# Side-chain swaps in an antibody Fv directed at ribosomal protein L19

A lone tryptophan, set in a strand, distinguished the site studied on ribosomal protein L19 from Spiralia. The loops and helices around it mixed acidic, basic and aliphatic side chains. All structures and binding outcomes reported here were computed, and none was measured.

Target sequence, possibly one domain of the protein: MSTLRLQKRLASKVLKCGKNKIWLDPNETNEIANANSRQNIRKLVKDGLIIRKPVKVPSRARVRKNAEARRKGRHMGHGKRKGS

Starting Fv: VH: QVQLQQSGAEVMKPGASVKISCKGTGYDFSSAKLEWVKQRPGHGLERIGEIHLYFGITNYNEKFRGKATFTADKSSKTAYMQLSSLTSEDSAVYYCARLASPTIPDSYWGQGTSVTVSS VL: DVLMTQTPLSLPVSLGDQASISCRSSQSLVDSDGYNYLEWYLQKPGQSPKLLIYKASNRYSGVPDRFSGSGSGTDFTLKISRVEAEDLGVYYCFQSLEDPNTFGGGTKLEIK

The two are predicted to dock like this:
């Protein structure tokens, strides 16, 4: 249930996104629960057990605003690659 | 048991495109990743890449970038791989699969789809 | 890419013999968790590959105990203590550590 608070917090740090953007595979709760380090989390991300949820397609107004205001928030993060 | 059912054999001309399907039953297809593997006679097995079936997120072996394209349809529990600009090098058996790792110690394979590119 | 070298390419045996297949990786497959990211698959004639061994030495469910995996780091071995007819086919090692994940070239186990 919410016993995966540590894992979601670690995943948030590894994937550089908010906790609400973190998906934990509901069929692999026991394996996810065993992860207690950022390195453990990176392996779960590689295997597709933990995913940064894709953004919903934005409205046309937001798309236009994003194209014009794109000057920070550059992501150079790691852990995006999945081995699954 | 989990089953992955692939589409039938294809005979194609050079330069064409082919689309191979892989339909899963017996497990939660929509919450898992699916991988694609190429087997040419004398060349063994090569992992092409993967797709996460629920989110549609893809990762490709760089060797296959531009050659292979993965898609999935969650409602039909079917994944697809398209191979473009076919050459004789693409003649192979293609598998959809889930490969094992220390974190996921389990594996399932489709029956394979033979693609023959006639020169 | 991690190169996986299997030897021999072909291994003729008589039924009941012991068989030994070697797999060598171009870099260590041990991660910081202490696990070896090395799997073994068997492809029987006319079939898809099936998992035999994970973590270099752990038998997958339903795999007979005549199969054993050993080794660590860069050198791995699959042994079959007494070959049966159902063991014939092509054996592949697979590394699950580094992208792209790669297979060995295969070892065909066949009757003399």

The prefixes H: and L: mark the binder's heavy and light chains, and target residues have no prefix. Numbering is sequential along each chain and follows no antibody scheme. Each mutant was made from, and compared with, the best design so far, called the template.

Mutant 1. H:S31N, H:K33R and H:E35G were combined in CDR-H1. The starting design had no reliable pose, so its residues had no assignable contacts. The mutant ranked about the same, and its placement was also uncertain.

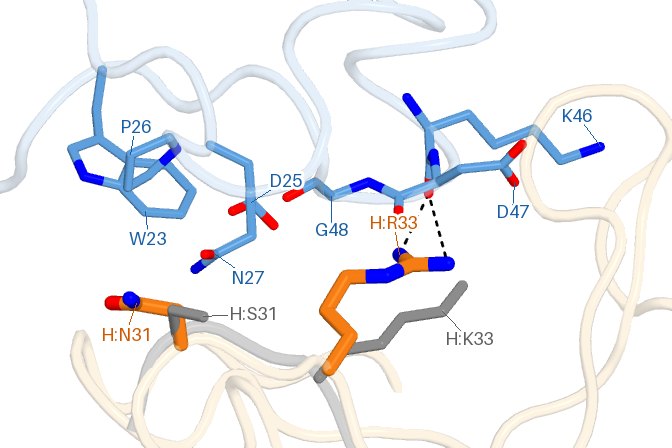
H:K33R and H:S31N near Trp23, Asn27 and Asp47, with old side chains gray, new ones orange and target residues blue. Throughout, dashed lines are the polar contacts of just the one model drawn; the text goes by what most predictions agree on, which may be fewer bonds.

Mutant 2. H:K33N removed a positive charge from CDR-H1, and L:E98F replaced an acid with an aromatic ring in CDR-L3. The pair ranked worse. With neither design reliably docked, contacts could not explain the decline.

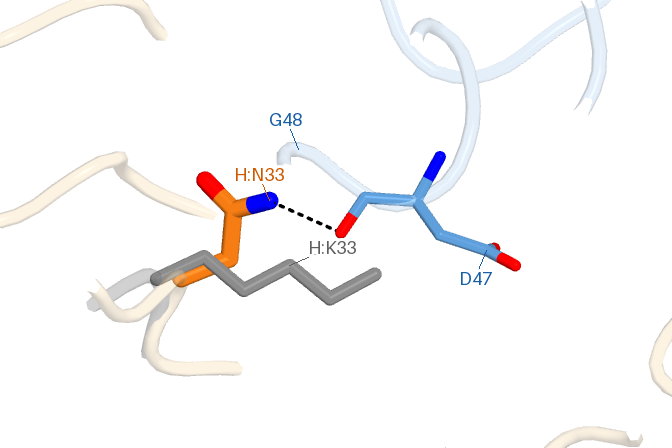
H:K33N beside Asp47 and Gly48, with the old binder laid onto the new pose.

Mutant 3. H:S31T added a methyl group in CDR-H1 while keeping the hydroxyl. The ranking was essentially unchanged, and no dependable pose emerged.

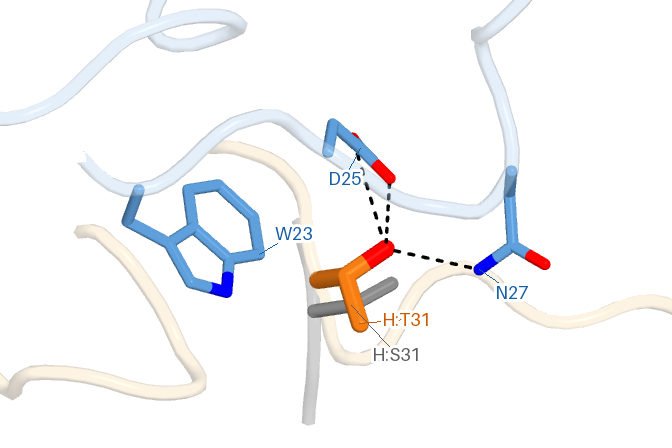
H:S31T with Trp23, Asp25 and Asn27.

Mutant 4. L:D33E lengthened an acidic side chain in CDR-L1. This mutant ranked level with the template, its contacts still undefined.

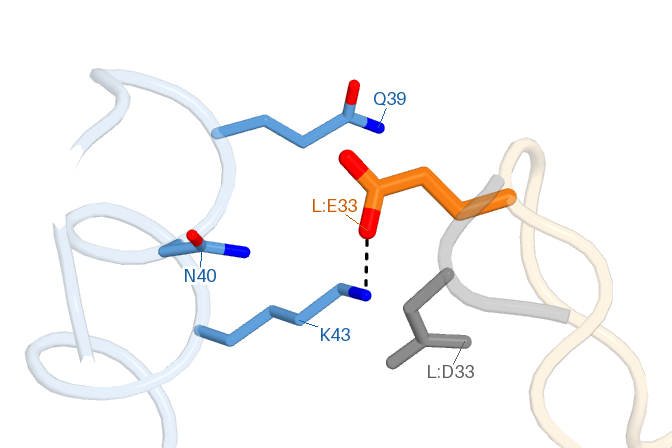
L:D33E with Gln39, Asn40 and Lys43.

Mutant 5. L:D99N turned a CDR-L3 carboxylate into a neutral amide. It ranked much as before and left the binding mode unresolved.

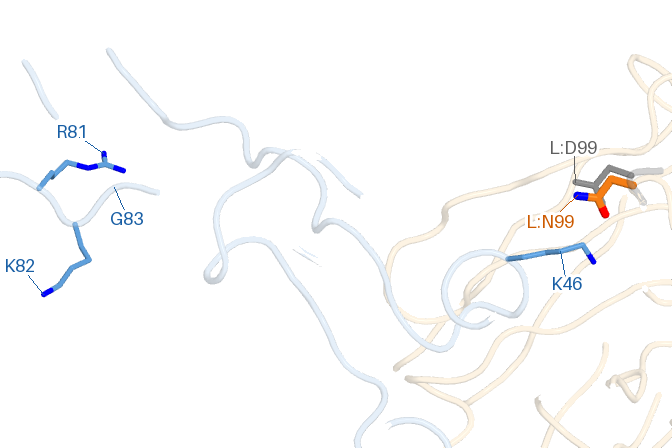
L:D99N with Lys46, Arg81 and Lys82.

Mutant 6. H:P102M replaced a CDR-H3 proline that had no assignable partners. The mutant ranked far better and became the template. A defined pose appeared, in which H:Met102 lay against Lys43 and Lys46 and its backbone hydrogen-bonded to Asp47. Proline restricts a loop and lacks a backbone NH, so its removal may have let the main chain engage Asp47, while the flexible methionine probably suited the hydrocarbon stems of the lysines.

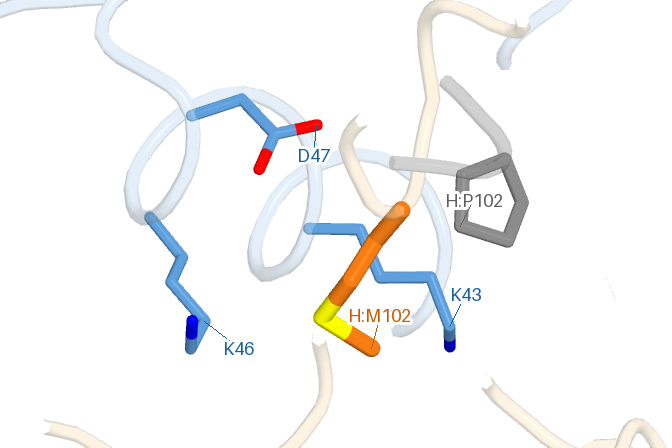
H:P102M with Lys43, Lys46 and Asp47.

Mutant 7. H:S31N altered a CDR-H1 serine that now rested against Trp23 and Pro26 and hydrogen-bonded to Asp25 and Asn27. The ranking held steady. Asparagine kept the packing without the hydrogen bonds, suggesting that those bonds offered little net benefit in this template.

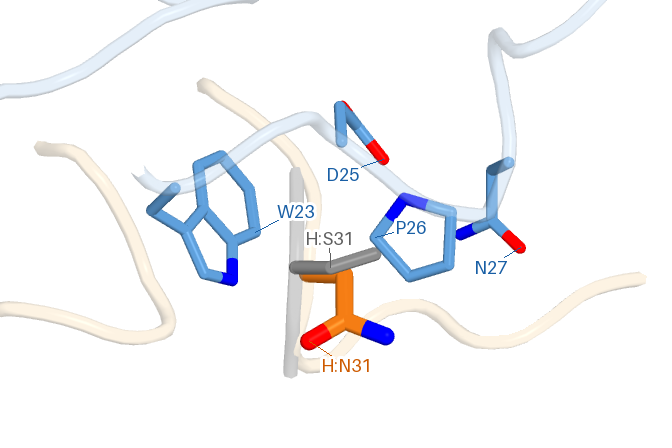
H:S31N with Trp23, Asp25, Pro26 and Asn27.

Mutant 8. H:S101N in CDR-H3 was paired with L:N101D in CDR-L3. H:Ser101 had hydrogen-bonded to Asp47, whereas L:Asn101 had only grazed Lys46. Together the swaps ranked better, and both were carried forward. H:Asn101 packed against Asp47, and L:Asp101 formed a salt bridge with Lys46. Nearby, the L:Ser96 backbone gained a hydrogen bond to Lys46 and H:Asp28 gained one to Asn27, while a few contacts lapsed, including that of H:His52 with Trp23. The new charge pair was a plausible source of the gain, but neither swap was tested alone.

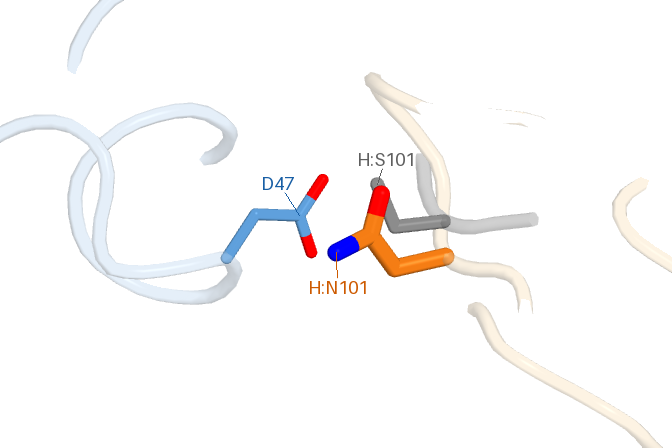
H:S101N beside Asp47.

Mutant 9. H:T103P and L:D101L were introduced together. In CDR-H3, H:Thr103 had touched Glu31, Leu44, Asp47 and Leu49, bonding to Asp47 through both backbone and side chain, and L:Asp101 had paired with Lys46. The result ranked far worse. It could no longer be placed reliably on the target. Proline offered neither a hydroxyl nor a backbone NH, and leucine had no charge, so either swap or both could have been responsible.

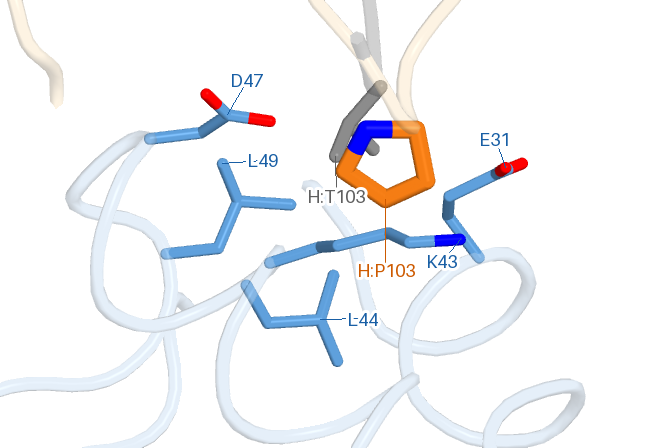
H:T103P with Glu31, Leu44, Asp47 and Leu49.

Mutant 10. H:T103F alone replaced the same threonine, with its bonds to Asp47 and its packing against Glu31, Leu44 and Leu49. This too ranked far worse. Phenylalanine retained the backbone bond to Asp47 but lacked the side-chain bond, and its ring lay against Asn40, Lys43 and Leu44. Elsewhere, H:Ser31 lost its bond to Asp25. As with proline, the result suggested that this position needed a small side chain able to donate a hydrogen bond.

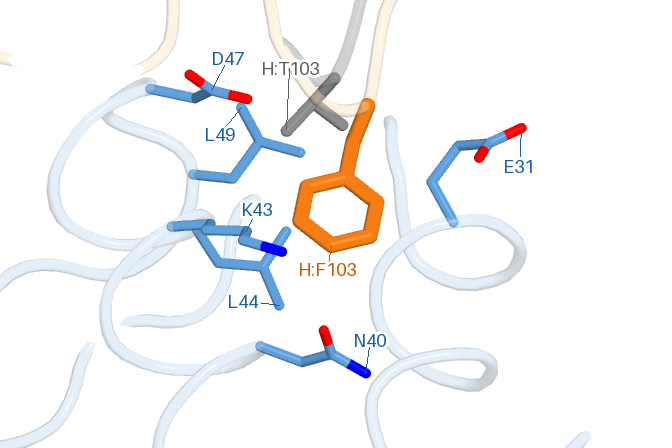
H:T103F with Glu31, Asn40, Lys43, Leu44 and Asp47.

Mutant 11. H:S31T and H:A32W in CDR-H1 accompanied H:F55W in CDR-H2. H:Ser31 had bonded to Asp25 and Asn27, H:Ala32 had made no lasting target contact, and H:Phe55 had covered Trp23, Ile51, Lys53 and Pro54. The triple mutant ranked better and took over as the template. H:Thr31 packed against Trp23, Asp25 and Pro26 and kept the bond to Asn27. H:Trp55 covered the same patch as its predecessor, and H:Trp32 found no steady partner on the target. Added packing at H:Thr31 or an indirect effect on loop shape may have helped, although this mutant could not separate the swaps.

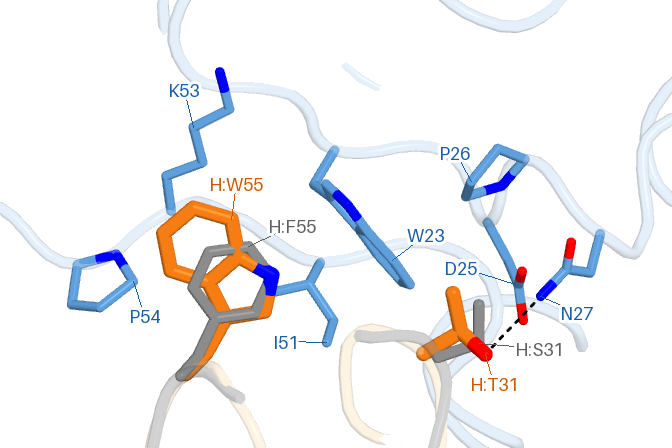
H:F55W and H:S31T with Trp23, Asp25, Asn27, Ile51 and Pro54.

Mutant 12. H:K33E reversed the charge of a CDR-H1 lysine that had hydrogen-bonded to the backbone of Lys46 and Asp47. The reversal ranked far worse, and the defined pose was lost. Glutamate could not donate to backbone carbonyls and was probably also repelled by the Asp47 carboxylate. This reading fitted the earlier mutants carrying arginine (no change) and asparagine (worse), though both had other swaps and uncertain poses.

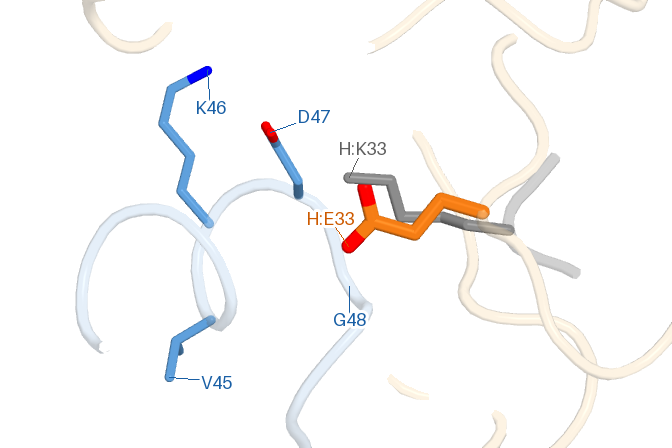
H:K33E near Lys46, Asp47 and Gly48, with the mutant laid onto the template's pose.

Mutant 13. H:I104G removed a CDR-H3 side chain that had leaned on Glu28. Without it, the design ranked far worse. Glycine made no persistent target contact, and its neighbors suffered too: H:Met102 no longer packed against Asp47, nor H:Thr103 against Leu49. The branched isoleucine had probably braced the loop as well as touching the target, a role poorly suited to flexible glycine.

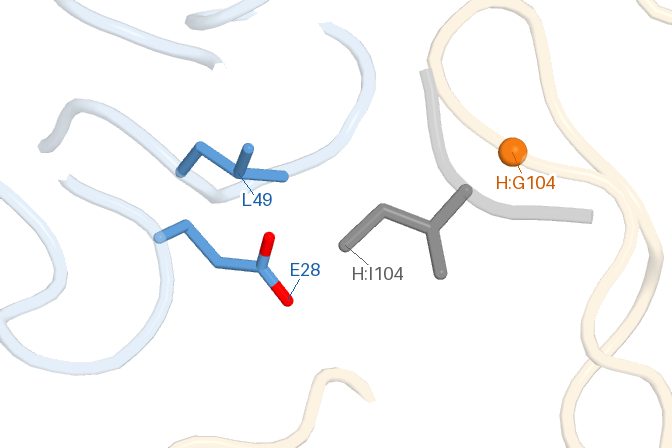
H:I104G with Glu28 and Leu49.

Mutant 14. L:D31Y exchanged a CDR-L1 aspartate that had formed a salt bridge with Lys43. The mutant ranked about the same and was not retained. Tyrosine lay against Lys43 and hydrogen-bonded to the Gln39 backbone, which apparently made up for the missing charge pair.

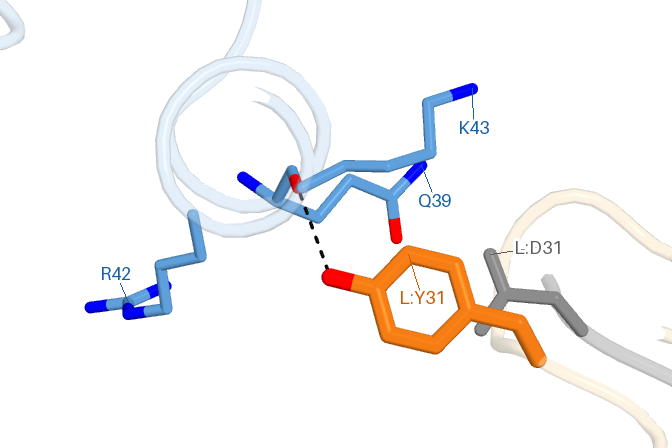
L:D31Y with Gln39, Arg42 and Lys43.

Mutant 15. H:N101D converted the CDR-H3 amide resting against Asp47 into an acid of nearly the same shape. It ranked far worse, with no trustworthy pose remaining. Since both serine and asparagine had supported a defined complex, repulsion between the new carboxylate and Asp47 was the likeliest cause.

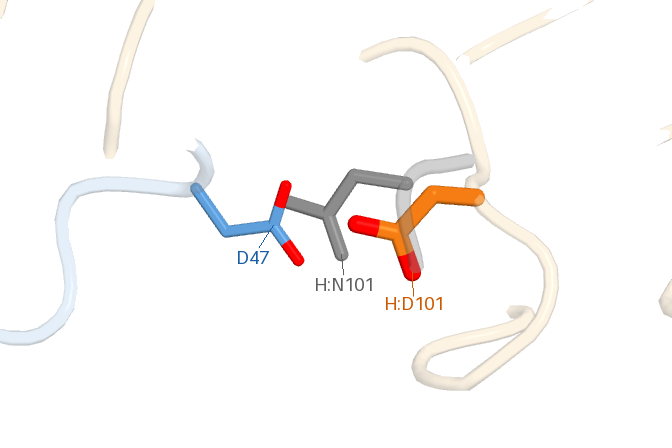
H:N101D beside Asp47, with the mutant laid onto the template's pose.

Mutant 16. H:W55F restored the original CDR-H2 phenylalanine where tryptophan had covered Trp23, Ile51, Lys53 and Pro54. The ranking hardly moved, and the template kept its tryptophan. Phenylalanine reached the same residues, so either ring seemed adequate. The gain in mutant 11 therefore more likely came from H:S31T, H:A32W or both.

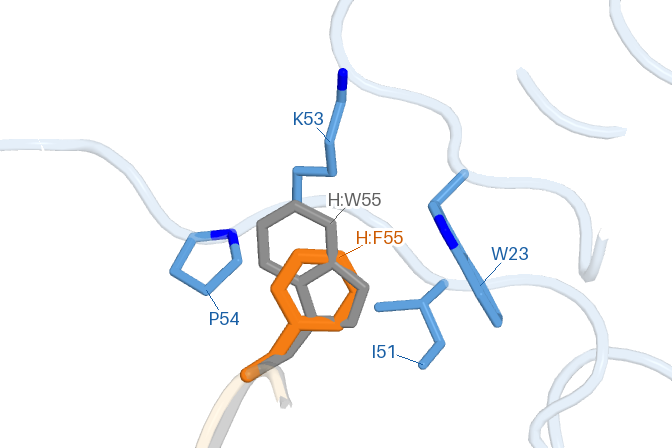
H:W55F with Trp23, Ile51, Lys53 and Pro54.

Mutant 17. H:D28T replaced a CDR-H1 aspartate that had hydrogen-bonded to Asn27. This swap ranked better and entered the template. Threonine packed against Asn27, and the adjacent H:Tyr27 gained both packing and a backbone hydrogen bond there. H:Thr31 acquired a bond to Asp25 but left Pro26, and H:Lys33 and H:Met102 gave up some contact with Asp47. Removing a negative charge may have let CDR-H1 settle against the target loop bearing the acidic Asp25 and Glu28.

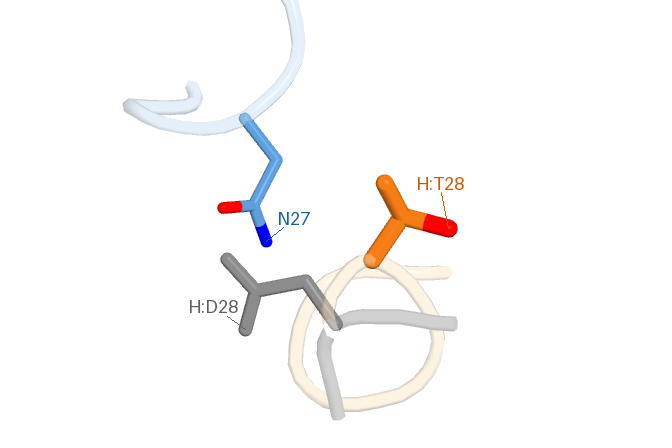
H:D28T beside Asn27, with the old binder laid onto the new pose.

Mutant 18. H:Y54L in CDR-H2 was combined with L:Y35D in CDR-L1. H:Tyr54 had packed against Trp23, while L:Tyr35 had no consistent target contact. The combination ranked far worse. Leucine still touched Trp23, and L:Asp35 formed a salt bridge with Lys16, but the binder adopted a different pose. Loss of the ring beside Trp23, attraction toward a lysine outside the site, or both may have displaced it.

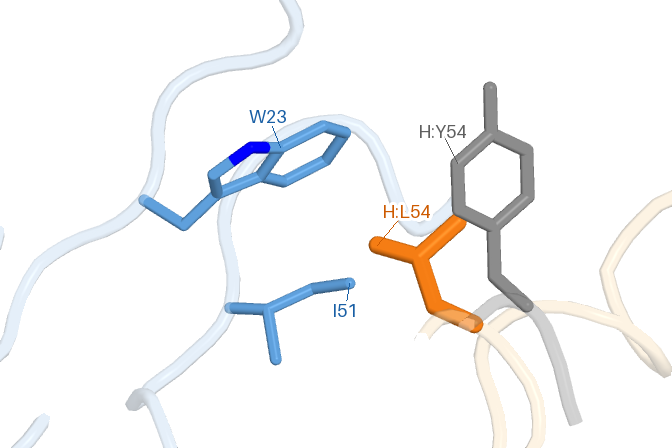
H:Y54L with Trp23 and Ile51, with the old binder laid onto the new pose.

The best design overall was mutant 17, which carried H:D28T, H:S31T, H:A32W, H:F55W, H:S101N, H:P102M and L:N101D. It ranked far better than the starting Fv, and its interface was predicted with confidence.

Final Fv: VH: QVQLQQSGAEVMKPGASVKISCKGTGYTFSTWKLEWVKQRPGHGLERIGEIHLYWGITNYNEKFRGKATFTADKSSKTAYMQLSSLTSEDSAVYYCARLANMTIPDSYWGQGTSVTVSS VL: DVLMTQTPLSLPVSLGDQASISCRSSQSLVDSDGYNYLEWYLQKPGQSPKLLIYKASNRYSGVPDRFSGSGSGTDFTLKISRVEAEDLGVYYCFQSLEDPDTFGGGTKLEIK

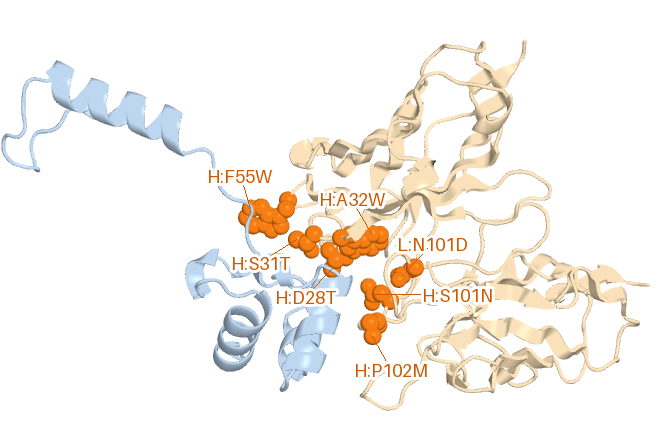
The whole final complex, with the target pale blue, the binder pale orange and the side chains that differ from the start as orange spheres.

The predictions favored a binder whose CDR-H3 fitted closely around Asp47. That meant a neutral polar residue at H:101, methionine rather than proline at H:102, a small hydroxyl-bearing threonine at H:103 and a substantial hydrophobic side chain at H:104. A positively charged donor at H:33 reached the neighboring target backbone. Light-chain acids met the target's lysines, with L:Asp99 and L:Asp101 at Lys46 and L:Asp31 and L:Asp33 at Lys43, although tyrosine served about equally at L:31.

Around Trp23, the favored design presented an aromatic CDR-H2, with H:His52, H:Tyr54 and either phenylalanine or tryptophan at H:55. Neutral threonines at H:28 and H:31 faced the loop containing Asp25 and Asn27. The predictions argued most clearly against acids at H:33 or H:101, a bulky ring at H:103 and glycine at H:104. They also disfavored H:T103P with L:D101L and H:Y54L with L:Y35D, each tested only as a pair.